# Mutating a minibinder against a Phaeodactylibacter acetyltransferase

The target was a GNAT family N-acetyltransferase from Phaeodactylibacter sp.

Target sequence: MLEITTSRLRLIALSLEQLNLLINNMDQLQEQLGLTPFDVQLTPEFDAEYIESIQEFCLPQVEAYPEDYAWFTHWIVVHQTDNRRIGGIGLGGLPDEQGESMIGYYIDPRYAGRGLATEAAGALCNWLGRDVRLDALIATVPVGHIASERVLQKIGFEQISVDEGLGLWRKEV

Starting binder: MEELTEEEKKELRKKAKEYLKKRKKYFKKLIKEYKKKGADKKEIKYLVTLRNRYIWAHFLFFLGL

Structure prediction before any mutation:
């Protein structure tokens, strides 16, 4: 099981089986990982898109590229003290022809304001930076999403452009 | 200040829906154009993967709003 440990967090790259459990049987996923049950608060109108994205991107790519599955899977963020899944991180797959990939993340709002997103995303970015294929990470965040903008700044991203209210952020690795 | 107001969250959710719709429409048009040029199944599958890659990573920033 591929895992990154920080001072307060465990970042777990879900295997193909674990991804299937995430979308079909969260109770069993949490039991297999030994986690205290916890329902991460997602925006209700986006629940379907979250599940659909895992089904249409993560699952087929993890299955197709088992040796590089860390780049295609969903990483879950586990709070060590509470022993709960509190968020997730997604990547845009293997670096492209320009050596770039994408990153996005979320933390349950009940855990917001504690530096946990900075700790999680920062640790994964550092771990990914060890892969010589990666030159930079890209994040696209709407202008006005202050919490995400601050996290990106803290972990070394710079806003390089704005297009139609969407900030393009880049971290050279 | 680390927290967004409910009005700010509502506006960001609206932007998220608009961006998802725009990206899906862009790739639908691009895939149709490649099919017209005689693109094979591998090329179309690549475009679908690229569409899904872009949607996946970007979308995560909206899940906690």
């Amino acid at each position: 099981m591929l895992e990154i440990t920080t001072s307060r967090l465990r970042l777990i790259a879900l295997s193909l089986e674990q991804l299937n459990l995430l979308i079909n049987n969260m109770d069993q996923l949490q039991e297999q990982l030994g986690l205290t049950p916890f329902d991460v608060q997602l925006t209700p109108e986006f629940d379907a898109e979250y599940i659909e994205s895992i089904q249409e991107f993560c699952l087929p790519q993890v299955e197709a590229y088992p040796e590089d599955y860390a780049w295609f899977t969903h990483w879950i963020v586990v709070h060590q003290t509470d022993n709960r899944r509190i968020g997730g991180i997604g990547l845009g797959g293997l670096p492209d022809e320009q050596g770039e990939s994408m990153i996005g993340y979320y933390i349950d709002p009940r855990y917001a304001g504690r530096g946990l997103a900075t700790e999680a995303a920062g640790a994964l970015c550092n771990w990914l930076g060890r892969d010589v294929r990666l030159d930079a990470l890209i994040a696209t965040v709407p202008v006005g999403h202050i919490a995400s903008e601050r996290v990106l700044q803290k972990i070394g991203f710079e806003q390089i452009s704005v297009d139609e209210g969407l900030g393009l952020w880049r971290k050279e690795v | 200040m680390e927290e967004l107001t409910e009005e700010e969250k509502k506006e960001l959710r609206k932007k998220a829906k608009e961006y998802l719709k725009k990206r899906k429409k862009y790739f639908k048009k691009l895939i149709k154009e490649y099919k017209k040029k005689g693109a094979d199944k591998k090329e179309i599958k690549y475009l679908v993967t690229l569409r899904n890659r872009y949607i996946w990573a970007h979308f995560l920033f909206f899940l906690g709003l």

None of these binders was made or assayed, so every structure and outcome is a prediction.

## R13L/Y54I/L65N

Against the starting template, R13L/Y54I/L65N was expected to be a much weaker binder. In the binder's first helix, Arg13 had formed a salt bridge with target Glu45, which leucine cannot do. Tyr54, in the second helix, had rested on target Met102, and terminal Leu65 on target His145. The candidate had no reliable placement, leaving the responsible mutation unclear.

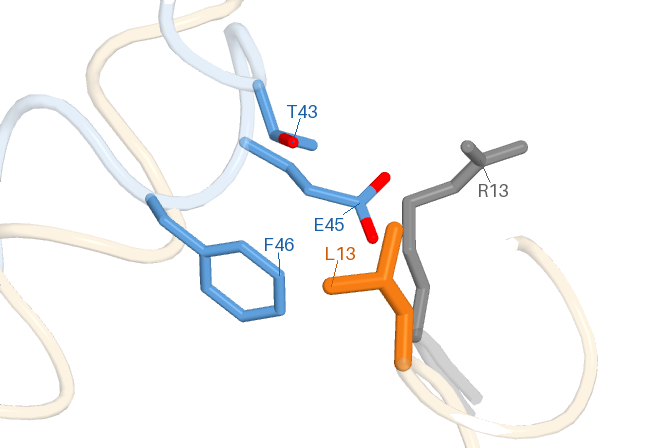
R13L is superposed on the template near target Thr43, Glu45 and Phe46, with the old side chain gray, the new one orange and target residues blue. The close-ups each come from a single predicted structure, whose polar contacts are dashed; the description keeps to bonds found in a majority of the models.

## F61Y

F61Y was expected to bind about as well as the template, which was retained. In the second helix, binder Phe61 lay against target Ile103, Gly104, Tyr105, Ala139, Val141 and Ser148. Tyrosine preserved these contacts and added a hydrogen bond to the Ile103 backbone. That bond may only have repaid the cost of removing water from the hydroxyl.

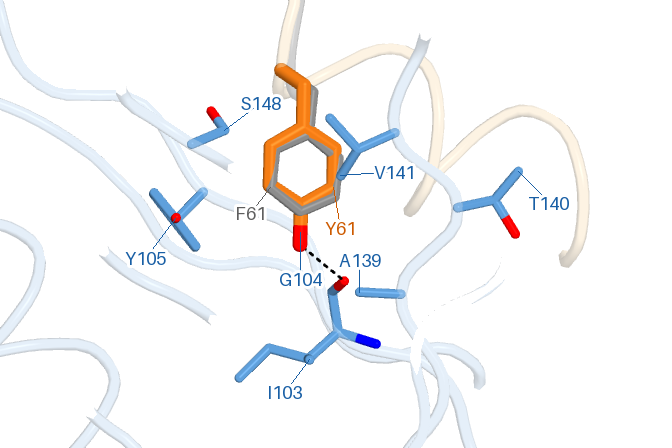
F61Y is shown among target Ile103, Tyr105, Ala139 and Val141.

## L20N/F61Y

Combining L20N with F61Y gave an expected much weaker binder, with no dependable docking arrangement. Because F61Y alone had been tolerated, L20N was the likelier cause. Binder Leu20 had leaned from the first helix onto target Glu49, and asparagine offers less nonpolar surface and favors helices less.

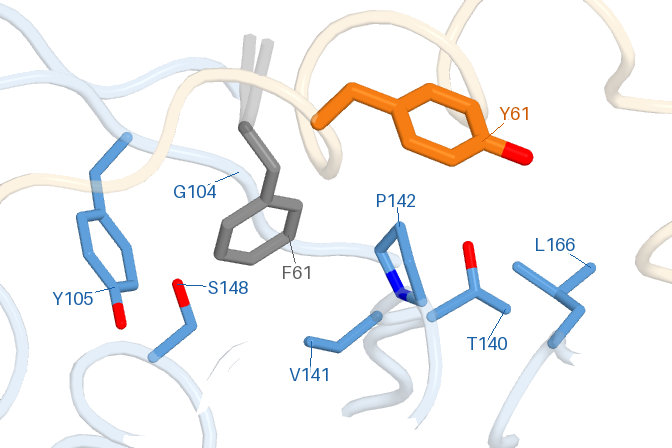
F61Y appears near target Tyr105, Thr140 and Val141.

## R53Q/F59R/F62Y

A much weaker binder was also expected from R53Q/F59R/F62Y, whose position on the target was uncertain. All three mutations fell in the second helix. Binder Arg53 had hydrogen-bonded to the backbone of target Gly92, Leu94 and Glu100, a network glutamine would struggle to reproduce. Binder Phe59 and Phe62 had both met target Phe46, so their more polar replacements could also have contributed.

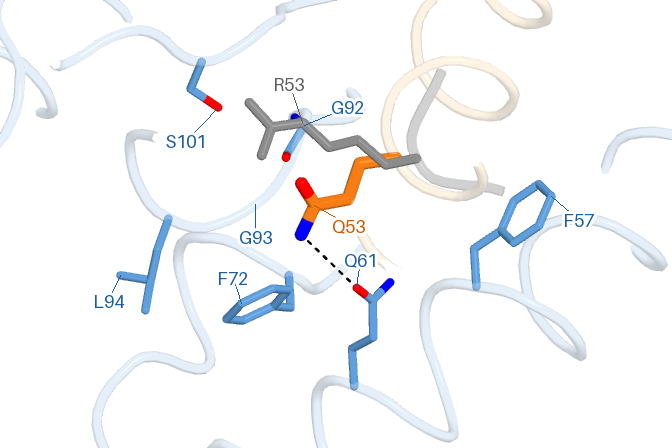
R53Q is shown with target Phe57, Gly92 and Leu94.

## E2K/L60E

The E2K/L60E candidate was expected to be a weaker binder and could not be placed with confidence. Near the binder's N-terminus, Glu2 had paired with target Arg150, which lysine would repel. Leu60, in the second helix, had nestled against target Tyr50, Gly90, Gly104, Tyr105 and Tyr106. Burying a carboxylate there was plausibly the greater cost.

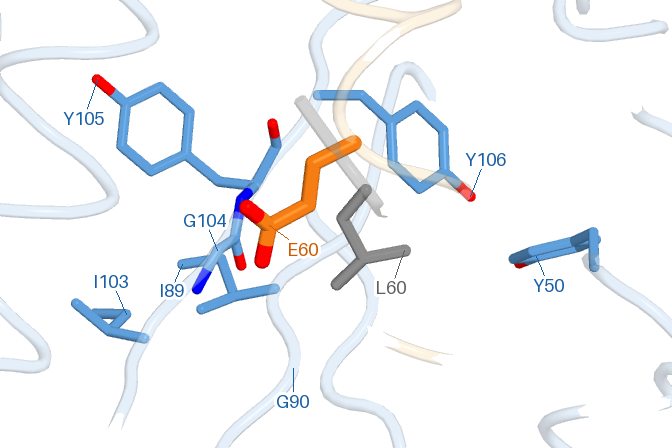
L60E is overlaid on the template beside target Tyr50, Gly104 and Tyr106.

## E2W

With E2W, expected binding was essentially unchanged, and the starting template stayed. Binder Trp2 traded the salt bridge for packing against target Ile146 and Arg150, while binder Arg53 lost touch with target Phe57. The terminal ion pair therefore seemed replaceable.

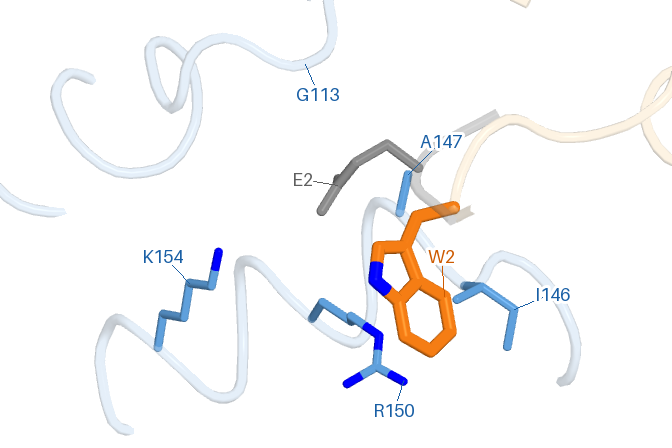
E2W is shown near target Ile146, Arg150 and Lys154.

## H58T/G64T

H58T/G64T was expected to be a stronger binder and became the template. In the second helix, binder Thr58 still touched target Thr140 but gave up histidine's backbone hydrogen bond and its contact with target Leu166. In the binder's tail, Gly64 had only grazed the target, whereas Thr64 settled against target Tyr106 and Pro109.

That packing may have helped, although neither mutation was tried alone. The gain came despite other losses, including binder Glu2's salt bridge and binder Phe62's backbone hydrogen bond to target Thr43.

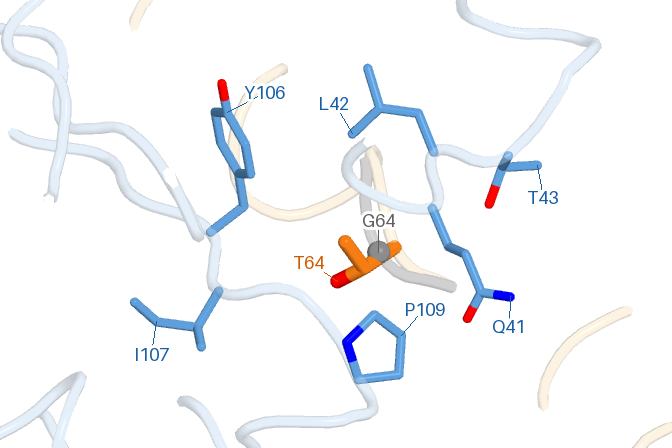
G64T is shown beside target Thr43, Tyr106 and Pro109.

## L12R/K17R/Y19S

Mutating the first helix with L12R/K17R/Y19S produced an expected much weaker binder, lacking a trustworthy bound structure. Binder Leu12 had covered target Gly144 and His145, Lys17 had paired with target Glu45, and Tyr19 had rested on target Leu166. K17R conserved the charge, so the new charge at position 12 or the missing ring at 19 seemed likelier explanations.

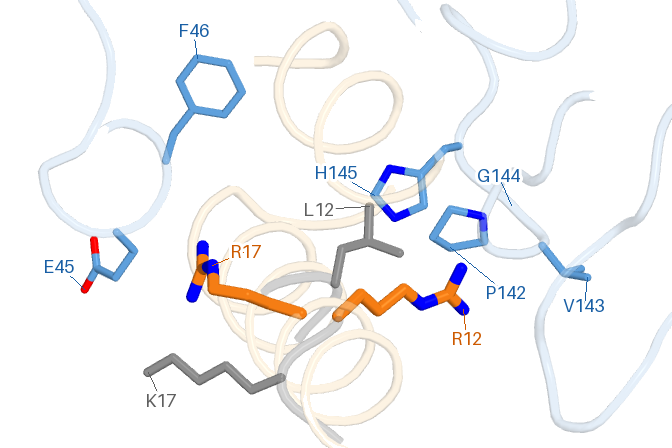
K17R and L12R appear with target Glu45, Phe46, Gly144 and His145.

## L4F

L4F was expected to weaken binding. In the binder's N-terminal loop, Leu4 had merely brushed target Gly144, while phenylalanine packed against both Gly144 and His145. Other contacts shifted: binder Lys24 gained a salt bridge to target Glu52, but binder Tyr54 left target Met102 and binder Phe61 left target Ile103. The larger ring may have improved the edge at the center's expense.

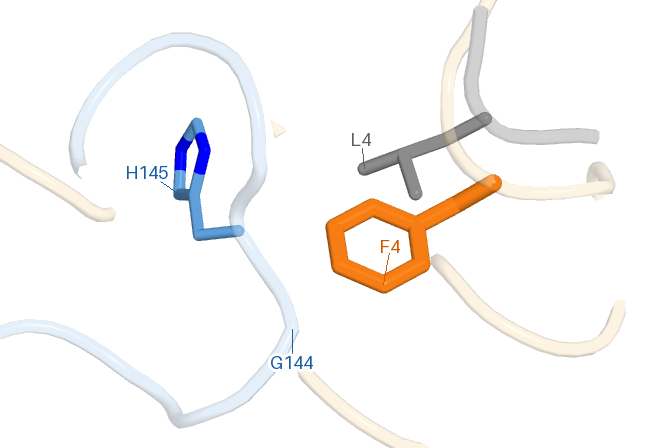
L4F is shown against target Gly144 and His145.

## K22I/W56S/A57E

The expectation for K22I/W56S/A57E was a much weaker binder. In the second helix, binder Trp56 had filled a pocket lined by target Tyr50, Ser53, Ile54, Phe57, Cys58, His74 and Gly90. Serine retained only Tyr50, and the binder docked differently.

Binder Glu57 exchanged alanine's contact with target Met102 for hydrogen bonds to the backbone of target Gly90 and Tyr105. In the first helix, Ile22 exchanged a salt bridge with target Glu164 for packing on target Pro142 and Leu166. Emptying the tryptophan pocket was a plausible cause, though not an isolated one.

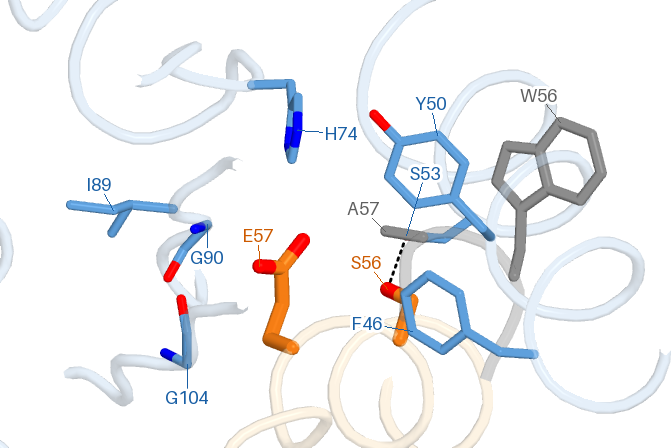
W56S and A57E are shown with the template superposed on the candidate, near target Tyr50, His74 and Gly90.

## K22N/R23V/T64G

K22N/R23V/T64G was expected to be neither a stronger nor a weaker binder and was not adopted. Binder Asn22 lost the salt bridge to target Glu164, and neighboring position 23 made no lasting contact as either residue. Restoring Gly64 loosened the tail's packing, while small contacts appeared elsewhere, including binder Leu60 with target Ile89. Thr64 thus looked dispensable here, casting doubt on its share of the earlier gain.

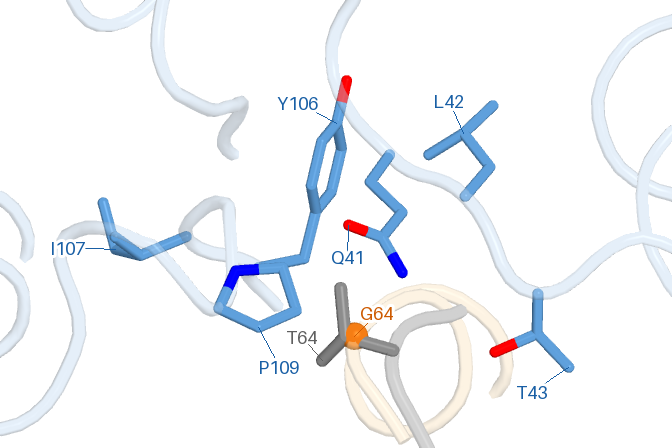
T64G is shown near target Thr43, Tyr106 and Pro109.

## A57P

The single mutation A57P yielded an expected stronger binder, which became the template. Binder Ala57 had touched only target Met102, whereas proline also reached Gly90, Leu91 and Ile103 on the target's strands. Binder Leu60 gained target Ile89, although binder Asn52 and Trp56 lost hydrogen bonds to the target backbone. Proline usually strains a helix, but here its compact nonpolar ring apparently fitted well enough to compensate.

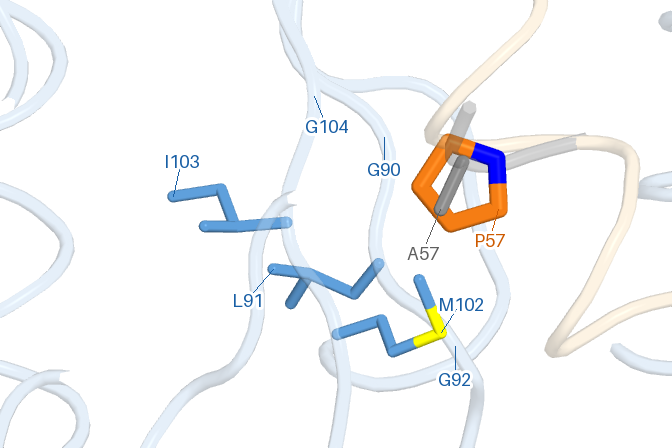
A57P is shown against target Gly90, Leu91, Met102 and Ile103.

## L4I/N52D/T58E

L4I/N52D/T58E was expected to be a weaker binder. Binder Ile4 kept leucine's contact with target Ile146. In the second helix, Asp52 remained against target Phe57 but lost asparagine's hydrogen bond to its backbone. Binder Thr58 had packed and hydrogen-bonded with target Thr140, which glutamate scarcely reached, and binder Ala16 parted from target Phe46. Any of these changes could have mattered.

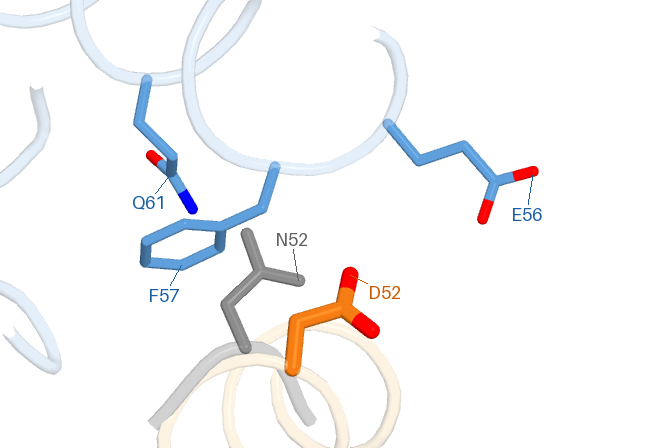
N52D appears beside target Glu56, Phe57 and Gln61.

## K15I/R23V/F59L

For K15I/R23V/F59L, the expectation was a stronger binder, and it became the template. In the first helix, binder Ile15 reached target Gly165 where lysine had made no stable contact, and Lys22 gained a salt bridge to target Asp163. Val23 stayed off the interface. In the second helix, Leu59 preserved phenylalanine's packing with target Phe46, Glu49 and Tyr50 but not Ser53. Either the added contacts or the smaller side chain might have improved the fit.

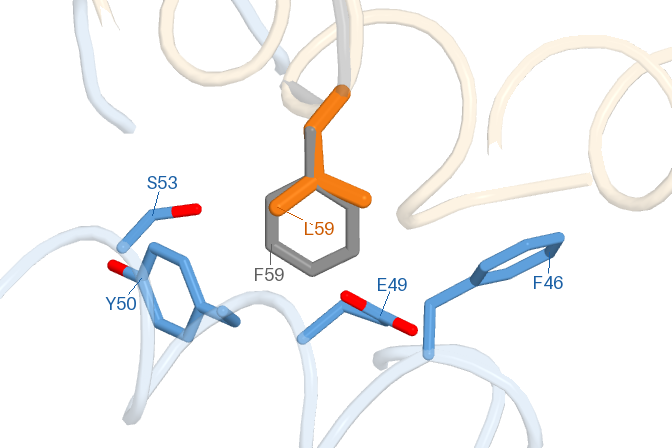
F59L is shown among target Phe46, Glu49, Tyr50 and Ser53.

## M1S

M1S left expected binding about level with the template and was not kept. The binder's terminal methionine had only skimmed target Gly113, Arg150 and Lys154, and serine made no persistent contact. There was apparently little to lose here.

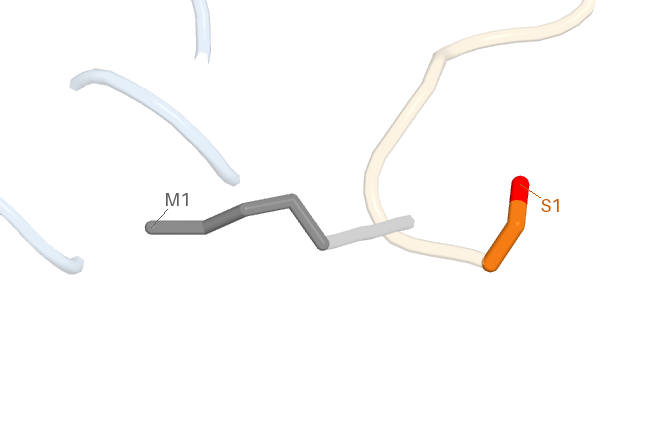
M1S is shown with the template superposed on the candidate and no target residue close enough to draw.

## N52D

On its own, N52D was expected to be a comparable binder, so the template stood. Both asparagine and the similarly shaped aspartate rested on target Phe57. This suggested that L4I or T58E had driven the earlier loss, although the template had since changed.

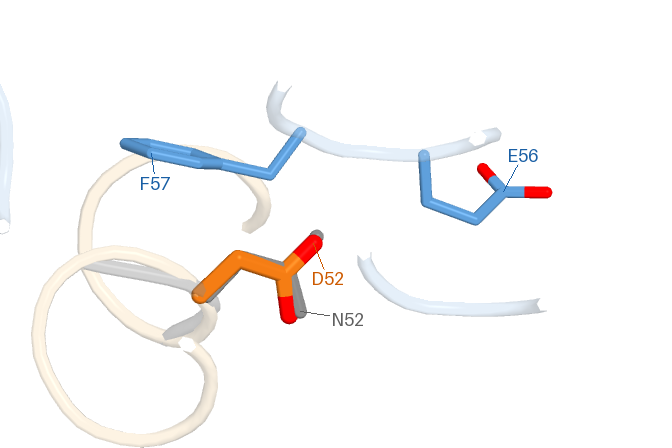
N52D is shown next to target Glu56 and Phe57.

## L12M/R53Y

A weaker binder was expected from L12M/R53Y. Binder Met12 kept leucine's contacts and added target Pro142. Binder Tyr53 packed against target Gly92 and Met102 but lost arginine's hydrogen bonds to the backbone of Gly92, Leu94 and Glu100. Binder Phe61 also lost its hydrogen bond to target His145. Extra packing seemingly could not replace this polar network.

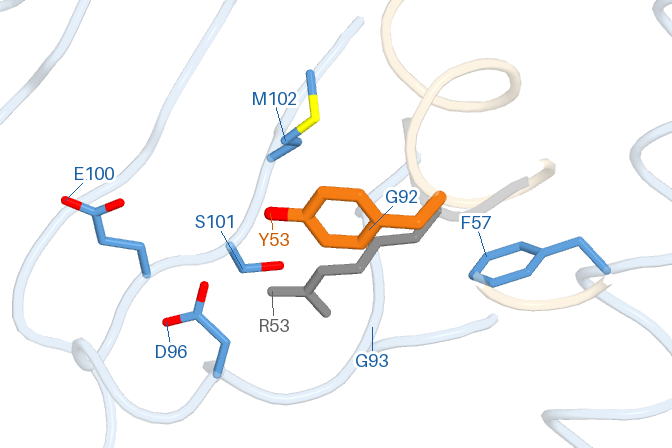
R53Y is shown near target Gly92, Glu100 and Met102.

## N52V/R53L

N52V/R53L was expected to be a much weaker binder. It sat differently on the target: binder Val52 moved from target Phe57 to Ser53, and binder Leu53 held no stable contact. Leucine's side chain cannot donate hydrogen bonds, so the result again pointed to Arg53, though valine's poor suitability for helices may have contributed.

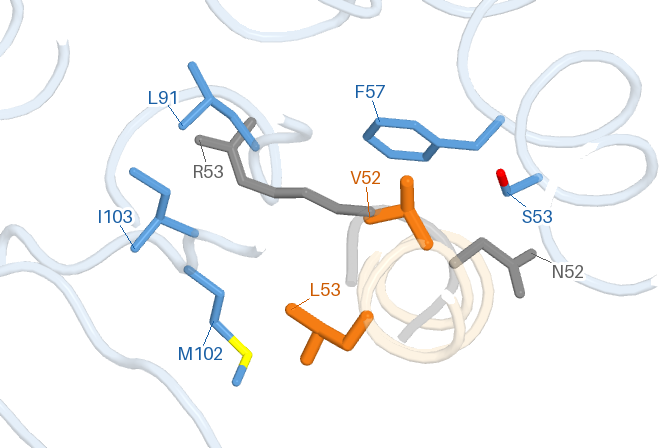
R53L and N52V are shown with the template superposed on the candidate, near target Ser53, Phe57 and Met102.

## E2D/K22N

Expected binding was little changed by E2D/K22N, and the template remained. Binder Asp2 preserved the salt bridge to target Arg150. Binder Asn22 replaced lysine's salt bridges to target Asp163 and Glu164 with a hydrogen bond to Glu164. Such peripheral ion pairs probably added little because water competes for them.

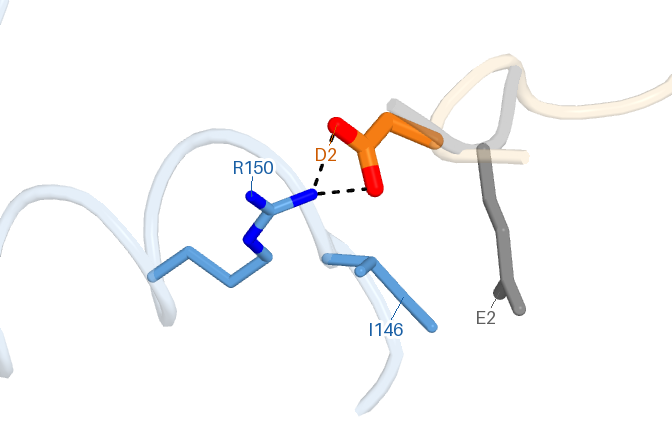
E2D is shown with target Ile146 and Arg150.

## The resulting design

The best design carried K15I/R23V/A57P/H58T/F59L/G64T. It was expected to be a much stronger binder than the starting sequence, and its interface was predicted with confidence.

Final binder: MEELTEEEKKELRKIAKEYLKKVKKYFKKLIKEYKKKGADKKEIKYLVTLRNRYIWPTLLFFLTL

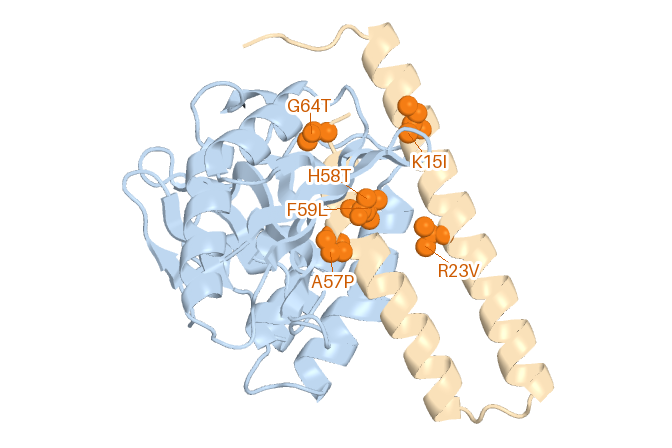
The whole complex is shown with the target pale blue, the binder pale orange and the mutated side chains as orange spheres.

## What this target wants from a binder

The predictions favored an interface centered on the binder's second helix: a large aromatic at 56 beside target Tyr50 and His74, leucine at 60 against target Gly104 and Tyr106, and phenylalanine or tyrosine at 61 near target Val141. Arginine was preferred at 53, probably for its hydrogen bonds to the target backbone, and every candidate replacing it fared worse. Proline at 57 was the only gain traced to a single mutation. Threonine at 58 and leucine at 59 belonged to favorable combinations.

The favored designs supported this center with nonpolar side chains at binder positions 12, 15, 19, 20 and 62, and with Arg13 and Lys17 facing target Glu45. In the tail, binder Leu63 and Leu65 made backbone hydrogen bonds to target Thr43. Binder positions 1, 2, 22, 23 and 64 tolerated variation, as did 52 when given aspartate.

The predictions argued against shrinking Trp56, introducing charge at 57 through 60, making the first helix's packing residues polar, or placing phenylalanine at 4. Most of these cautions came from combined mutations, so their individual weights remained uncertain.